The target is an Ish1 domain-containing protein from Micrococcales, possibly a single domain of it.

Target sequence: MAPKIHTPVKGFTGTVAGVTFADGTGETDDEGAIAYFERHGYTIDDEPPAFPDGEPTDAWKVAQLKAYAAAHGIDLGSASNKDEIVKGITDAKAPPA

Starting minibinder sequence: SLSRRERRRRWRRIKRKLRRAIKRLAKKMSKKDARAFKRVAKRALRKAPSARDALVRVQKSGKIPQKHLNAFFQAVEDARMD

Computed backbone of the complex, before any changes:
């Protein structure tokens, strides 16, 4: 799960510290980049839980499912729609047998 | 964290880099855009106590197209990162 980073001015599009910003917003989990942004007046949204408590269901939004996978180290590969993403998460959590 | 004296010294160093960057960026603009940009950006550097404040001043002027604001923002970040 990568926090959102907001530039100190609105609307910036470009690359800073290896992070690509679009319309003043970027994302990174790189600790060095986050430290740089904190020093220089960017806003770090370290908050919202990107997904509900509990196990994923097909009622979650795609963004919530992707955030869950990232937080649990689950590689979604080329999965792009909700069904594929839910299956990828489910397959990754099933014990091998 | 840096002391107040260290932050001011660092800001002066950044301003020197940004004055040079303003000249470089202005050469890539139309004559009209370059005049507005140089006027607004140089004044912002004179008045602002920090790079963030200078960026806000340039944006608030309302006279600088977003593409040139993006370029100036990039120059500020380049100057901060050396």
């Amino acid at each position: 799960m990568a926090p959102k980073i907001h530039t100190p001015v609105k609307g910036f599009t470009g690359t800073v510290a290896g992070v690509t910003f679009a319309d003043g917003t970027g994302e990174t989990d790189d600790e060095g980049a986050i430290a740089y942004f904190e020093r220089h007046g960017y806003t770090i949204d370290d908050e919202p839980p990107a997904f509900p408590d509990g196990e994923p269901t097909d009622a979650w939004k795609v963004a919530q499912l992707k955030a869950y996978a990232a937080a649990h180290g689950i590689d979604l590969g080329s999965a792009s729609n909700k069904d594929e993403i839910v299956k990828g998460i489910t397959d990754a959590k099933a014990p091998p047998a | 964290s840096l002391s107040r004296r260290e932050r001011r010294r660092r800001w002066r160093r950044i301003k020197r880099k940004l004055r040079r960057a303003i000249k470089r960026l202005a050469k890539k603009m139309s004559k009209k855009d370059a005049r507005a940009f140089k006027r607004v950006a140089k004044r912002a550097l004179r008045k602002a106590p920090s790079a963030r404040d200078a960026l806000v001043r340039v944006q608030k002027s309302g006279k600088i197209p977003q593409k040139h604001l993006n370029a100036f923002f990039q120059a500020v970040e380049d100057a901060r990162m050396d």

All structures and binding changes described here are computed predictions, not experimental observations.

## Mutant 1

Would the binder mutant p.Gln59Trp/p.Glu77Val bind less well than the starting design, the first incumbent? Yes, it is predicted to bind less well. Gln59 hydrogen-bonds to the target's Lys10 backbone, and Glu77 to the target's Tyr36 and Tyr42 side chains. The mutant has no reliable pose, but valine cannot accept those tyrosine hydrogen bonds, a plausible cost.

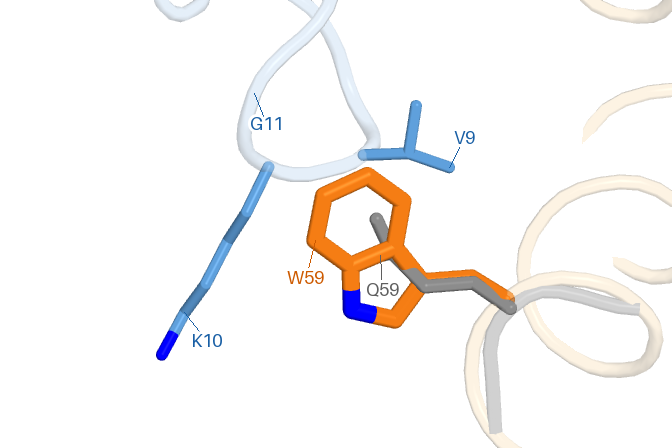
p.Gln59Trp laid onto the earlier pose near target Val9, Lys10 and Gly11, with the old side chain gray, the new one orange and target residues blue. The close-ups each come from a single predicted structure, whose polar contacts are dashed; the text follows the consensus of the predictions, so the two can differ.

## Mutant 2

How does p.Arg52Glu alter the interaction? It leaves the modelled interaction essentially unaltered. Arginine rests against the target's Pro8, glutamate against its His40 instead. Charge seems to matter little here, and the incumbent stays.

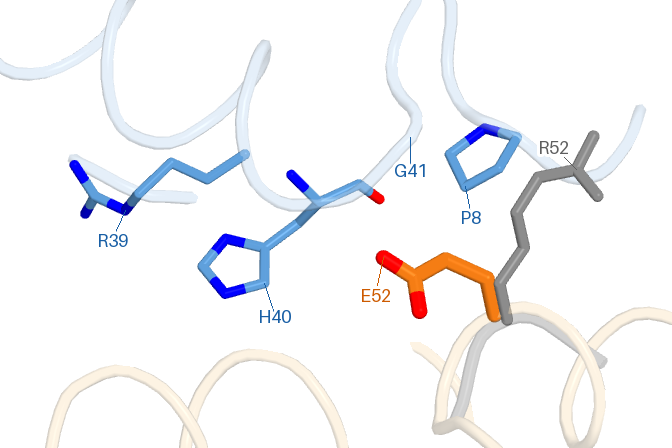
p.Arg52Glu near target Pro8, Arg39 and His40.

## Mutant 3

Would one anticipate weaker binding from p.Gln66Val? Yes, weaker binding is predicted. Gln66 lies against the target's Gly11 and hydrogen-bonds to its backbone. Placement becomes uncertain with valine, which may be too short to reach that loop and is a poorer helix former.

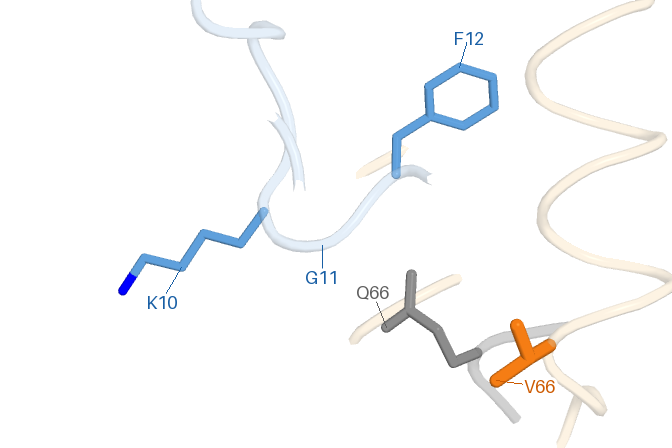
p.Gln66Val near target Lys10, Gly11 and Phe12.

## Mutant 4

Does p.Arg52Gln/p.Gln59Tyr affect binding? It doesn't appear to in the prediction. Gln52 only grazes target Pro8 and His40. Tyr59 keeps contact with target Val9 but lacks the backbone bond to Lys10, and binder Glu77 loses its bond to target Tyr42. New packing of binder Leu55 against Val9 may compensate. Neither mutation is kept.

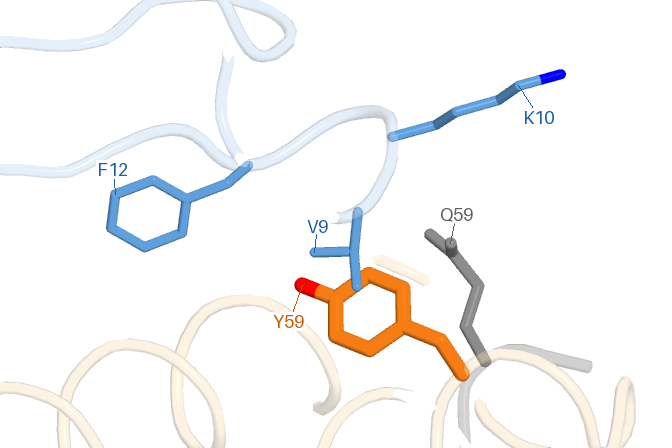
p.Gln59Tyr near target Val9, Lys10 and Phe12.

## Mutant 5

Would p.Asn70Val/p.Phe73Met hurt how the binder sticks? Yes, it's predicted to hurt. Asn70 touches target Phe12 and bonds to the Thr13 backbone, while Phe73 nestles among target Thr7, Pro8, Val9, Phe12 and Tyr42. Losing the amide or the flat ring could explain why the mutant finds no dependable pose.

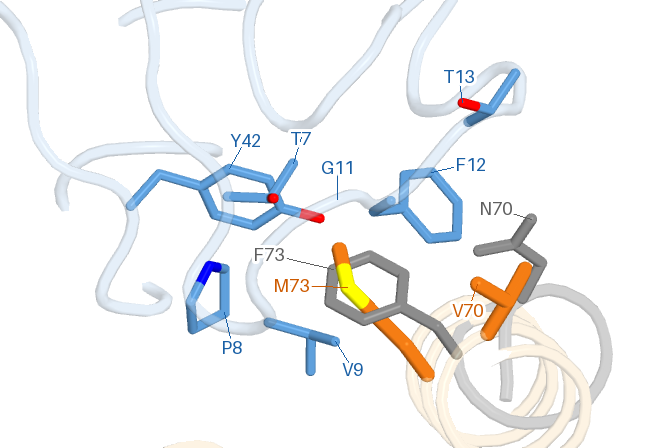
p.Asn70Val/p.Phe73Met near target Val9, Phe12, Thr13 and Tyr42.

## Mutant 6

Suppose p.Arg52Val/p.Pro65Leu were present: would the binder be poorer? No, it is predicted to be better, and it becomes the incumbent. Val52 meets target Pro8 as arginine did, and a compact nonpolar group may suit that ring. Loop position 65 makes no lasting target contact with either residue. Which mutation helps is unresolved.

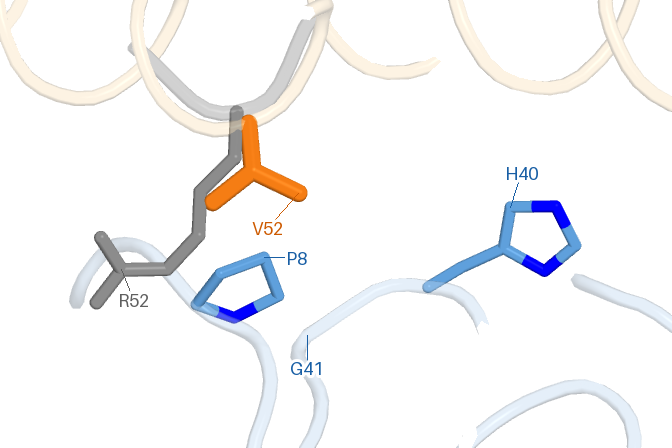
p.Arg52Val near target Pro8, His40 and Gly41.

## Mutant 7

Would p.Asn70Gln/p.Phe73Ile bind less well than the incumbent? Yes, the prediction is weaker binding, with no well-defined pose. Both original residues lean on target Phe12. Glutamine lengthens one and isoleucine replaces the other's ring with a branched chain, so either could spoil the fit.

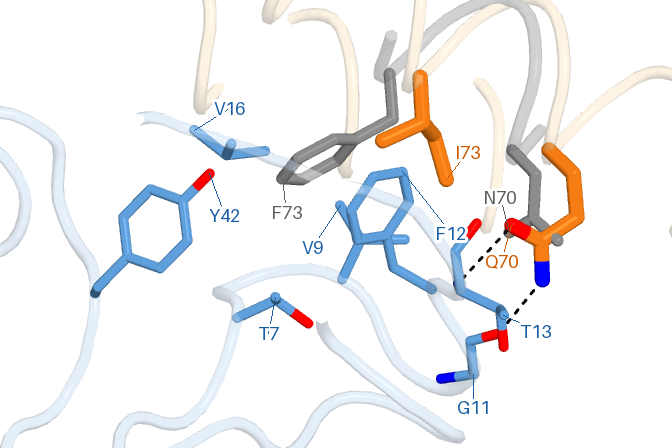
p.Asn70Gln/p.Phe73Ile near target Thr7, Phe12 and Tyr42.

## Mutant 8

How does p.Val52Met alter the interaction? The predicted interaction is diminished. Methionine still sits against target Pro8, and binder Gln74 gains contact with target Phe12, so the contacts do not explain the decline. Val52 stays.

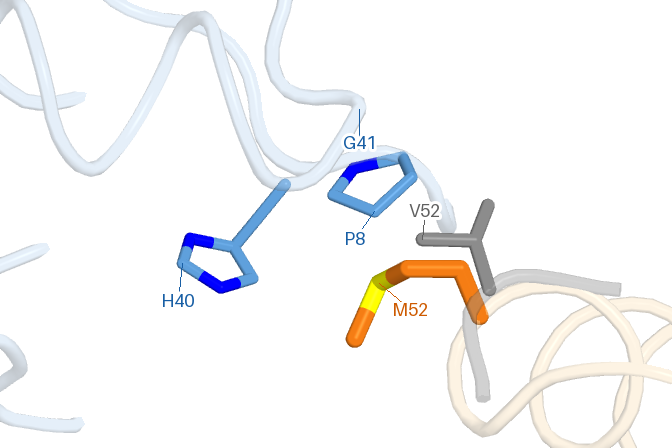
p.Val52Met near target Pro8, His40 and Gly41.

## Mutant 9

Would one anticipate weaker binding from p.Gln59Val/p.Phe73Trp? Yes, much weaker binding is expected, and the mutant cannot be placed reliably. Valine cannot reproduce Gln59's bond to the target's Lys10 backbone, and tryptophan may crowd the space between target Thr7, Phe12 and Tyr42.

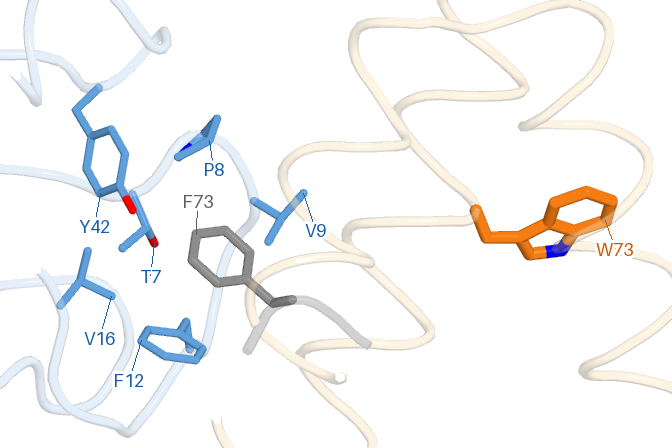
p.Phe73Trp laid onto the earlier pose near target Thr7, Phe12 and Tyr42.

## Mutant 10

Does p.Val52Pro/p.Leu55Phe affect binding? It seems to: predicted binding weakens sharply. In the binder's third helix, Val52 contacts target Pro8 and Leu55 brushes target Val9. The mutant's pose is uncertain; proline may distort the helix, or phenylalanine may be too bulky.

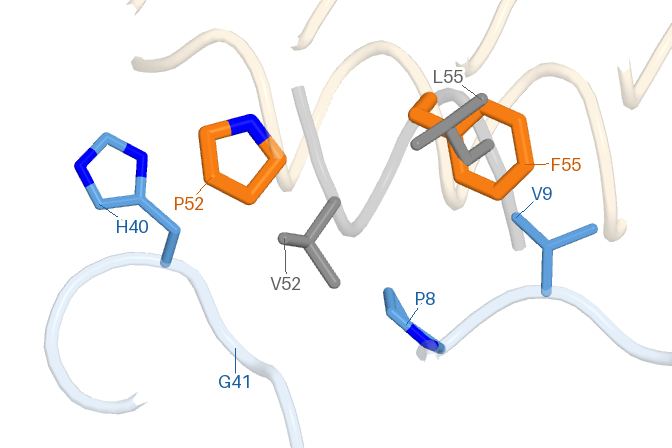
p.Val52Pro/p.Leu55Phe near target Pro8, Val9 and His40.

## Mutant 11

Would p.Phe73His hurt how the binder sticks? No, it is predicted to help greatly, and this mutant becomes the incumbent. Histidine gives up packing against target Pro8 and Val9, retains Thr7 and Phe12, and hydrogen-bonds to Tyr42. This mutation alone accounts for the gain, probably because its ring stays flat while offering the tyrosine hydroxyl a polar partner.

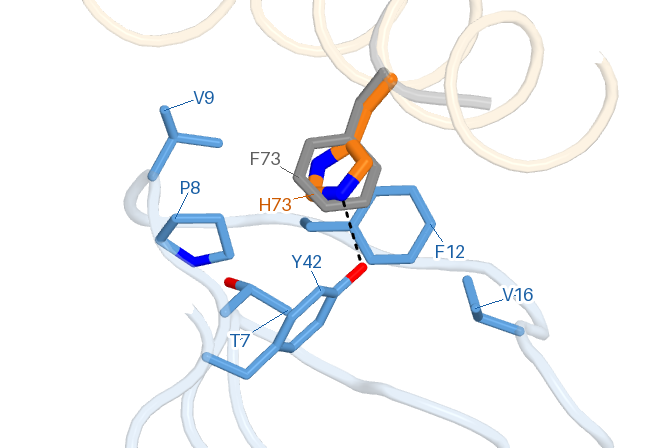
p.Phe73His near target Thr7, Phe12 and Tyr42.

## Mutant 12

Suppose p.Glu77Thr/p.Met81Phe were present: would the binder be poorer? Yes, far poorer by prediction, with no trustworthy pose. Glu77 lies against target Val16 and bonds to Tyr36 and Tyr42, a span threonine is probably too short to cover. Rigid phenylalanine may also fit less well than Met81 against target Ala17 and Tyr36.

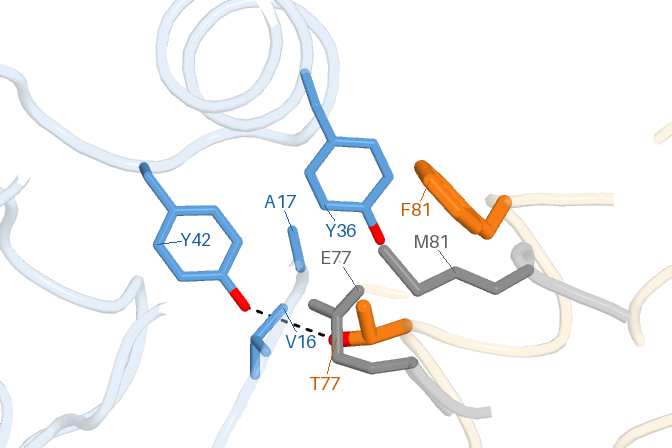
p.Glu77Thr/p.Met81Phe near target Val16, Ala17, Tyr36 and Tyr42.

## Mutant 13

Would p.Gln74Phe/p.Arg80Val bind less well than the incumbent? Yes, far less well in the model. Phe74 packs against target Phe12 and Gly14 but forfeits the bond to the Thr15 backbone. Val80, like arginine, touches target His40. Binder residues 52, 55 and 56 all gain packing, which apparently cannot offset the lost bond or the lost arginine.

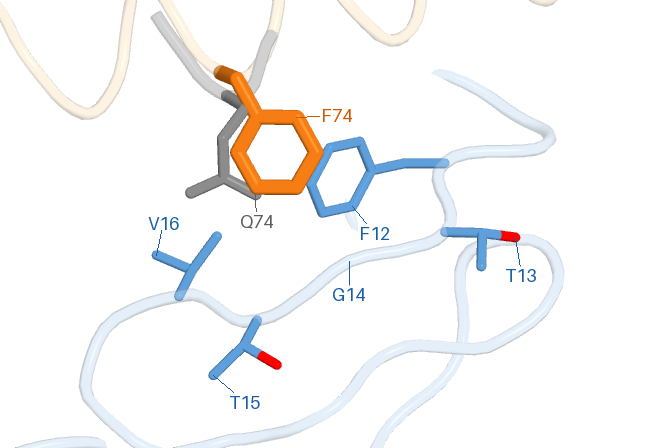
p.Gln74Phe near target Phe12, Gly14 and Thr15.

## Mutant 14

How does p.Val52Leu/p.Gln66Met alter the interaction? Its predicted strength is about the same, so the incumbent stays. Leu52 keeps contact with target Pro8. Met66 loses the bond to target Gly11 and only skims Lys10. Possibly in compensation, binder Asn70 bonds to the target's Thr13 backbone and binder His73 reaches target Val9.

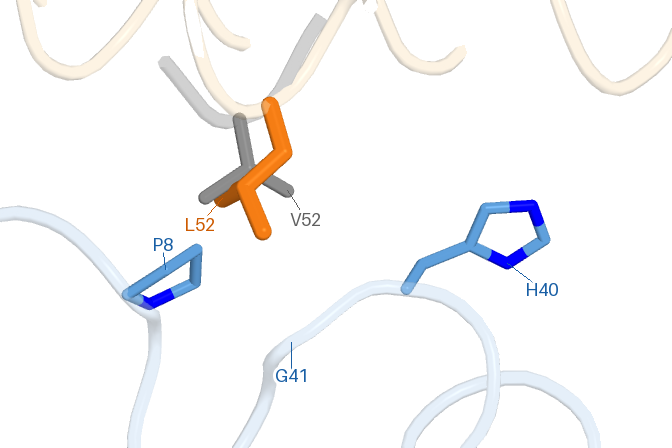
p.Val52Leu near target Pro8, His40 and Gly41.

## Mutant 15

Would one anticipate weaker binding from p.Val52Ser/p.Met81Trp? Yes, the computed binding is much weaker. Ser52 still touches target Pro8, and both it and binder Arg80 gain hydrogen bonds to target His40. Trp81 retains methionine's partners, target Ala17 and Tyr36. These contacts leave the drop unexplained, though tryptophan's bulk is one possibility.

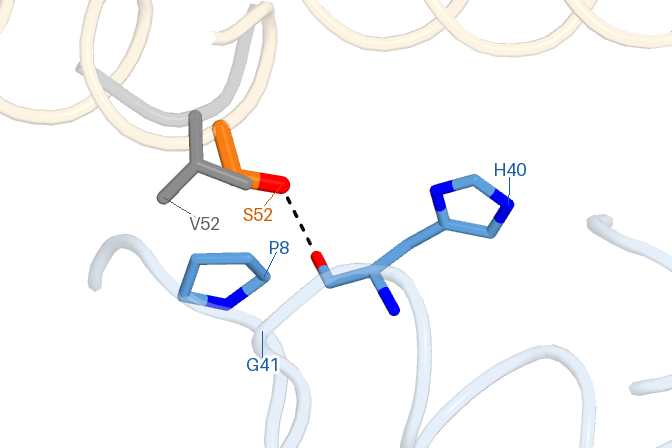
p.Val52Ser near target Pro8, His40 and Gly41.

## Mutant 16

Does p.Val56Phe/p.Gln74Tyr affect binding? It seems to: modelled binding falls steeply, and no convincing pose emerges. Val56 only just reaches target Pro8 and Val9, where a ring might not fit. Tyrosine at 74 removes the amide that bonds to the target's Thr15 backbone, as phenylalanine did.

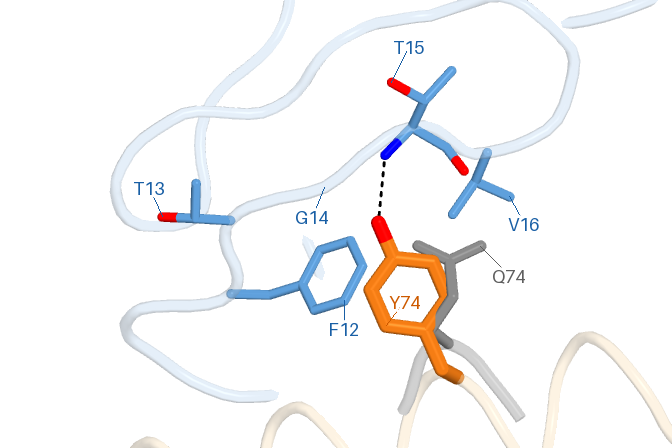
p.Gln74Tyr near target Phe12, Gly14 and Thr15.

## Mutant 17

Would p.Ile14Leu/p.Lys63Leu hurt how the binder sticks? No, it is predicted to help, and both mutations are kept. Neither position 14, in the first helix, nor 63, in a loop, touches the target consistently before or after. Contacts cannot explain the gain, which might arise within the binder's own fold.

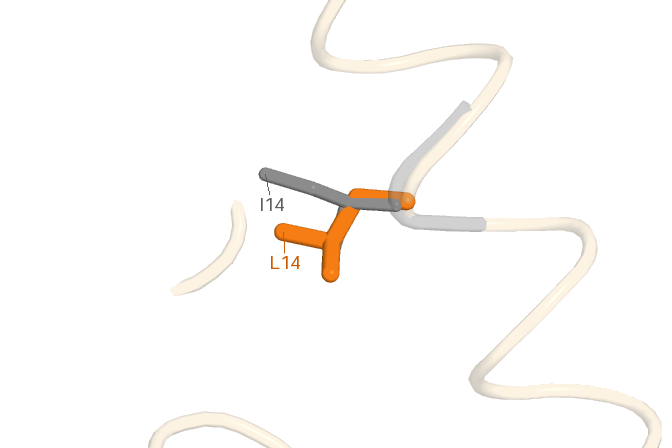
p.Ile14Leu, with no target residue close enough to be drawn.

## What the target wants

The best design is mutant 17, carrying p.Ile14Leu/p.Arg52Val/p.Lys63Leu/p.Pro65Leu/p.Phe73His. It has a confidently modelled interface and is predicted to bind far better than the start.

Final sequence: SLSRRERRRRWRRLKRKLRRAIKRLAKKMSKKDARAFKRVAKRALRKAPSAVDALVRVQKSGLILQKHLNAFHQAVEDARMD

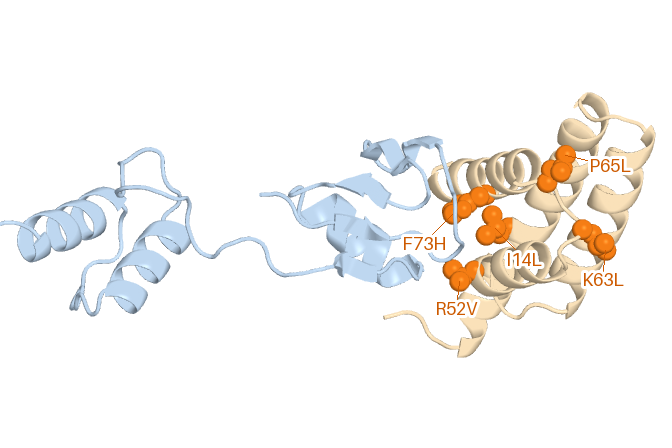
The final complex, with the target pale blue, the binder pale orange and side chains that differ from the start as orange spheres.

The predictions favor a binder whose fourth helix combines packing with well-placed polar groups. The clearest preference is for histidine at 73, a small polar ring against target Thr7 and Phe12 that bonds to Tyr42. Binder Glu77 supplies a long acceptor for target Tyr36 and Tyr42. Binder glutamines 59 and 66 bond to the target's Lys10 backbone in the final model, and Gln74 to that of Thr15, although the bonds from 59 and 66 can be lost at little net cost in some combinations.

Around this core, the favored design places Val52 on target Pro8, Asn70 on target Phe12, Arg80 on target His40 and flexible Met81 on target Ala17 and Tyr36. Position 52 tolerates several side chains, but methionine is predicted to be worse than valine.

The predictions disfavor valine at 66 and, more tentatively because these were tested only in pairs, short branched residues at 77, proline at 52, aromatics at 55, 56, 74 or 81, and methionine, isoleucine or tryptophan at 73. Extra contacts alone do not ensure better predicted binding.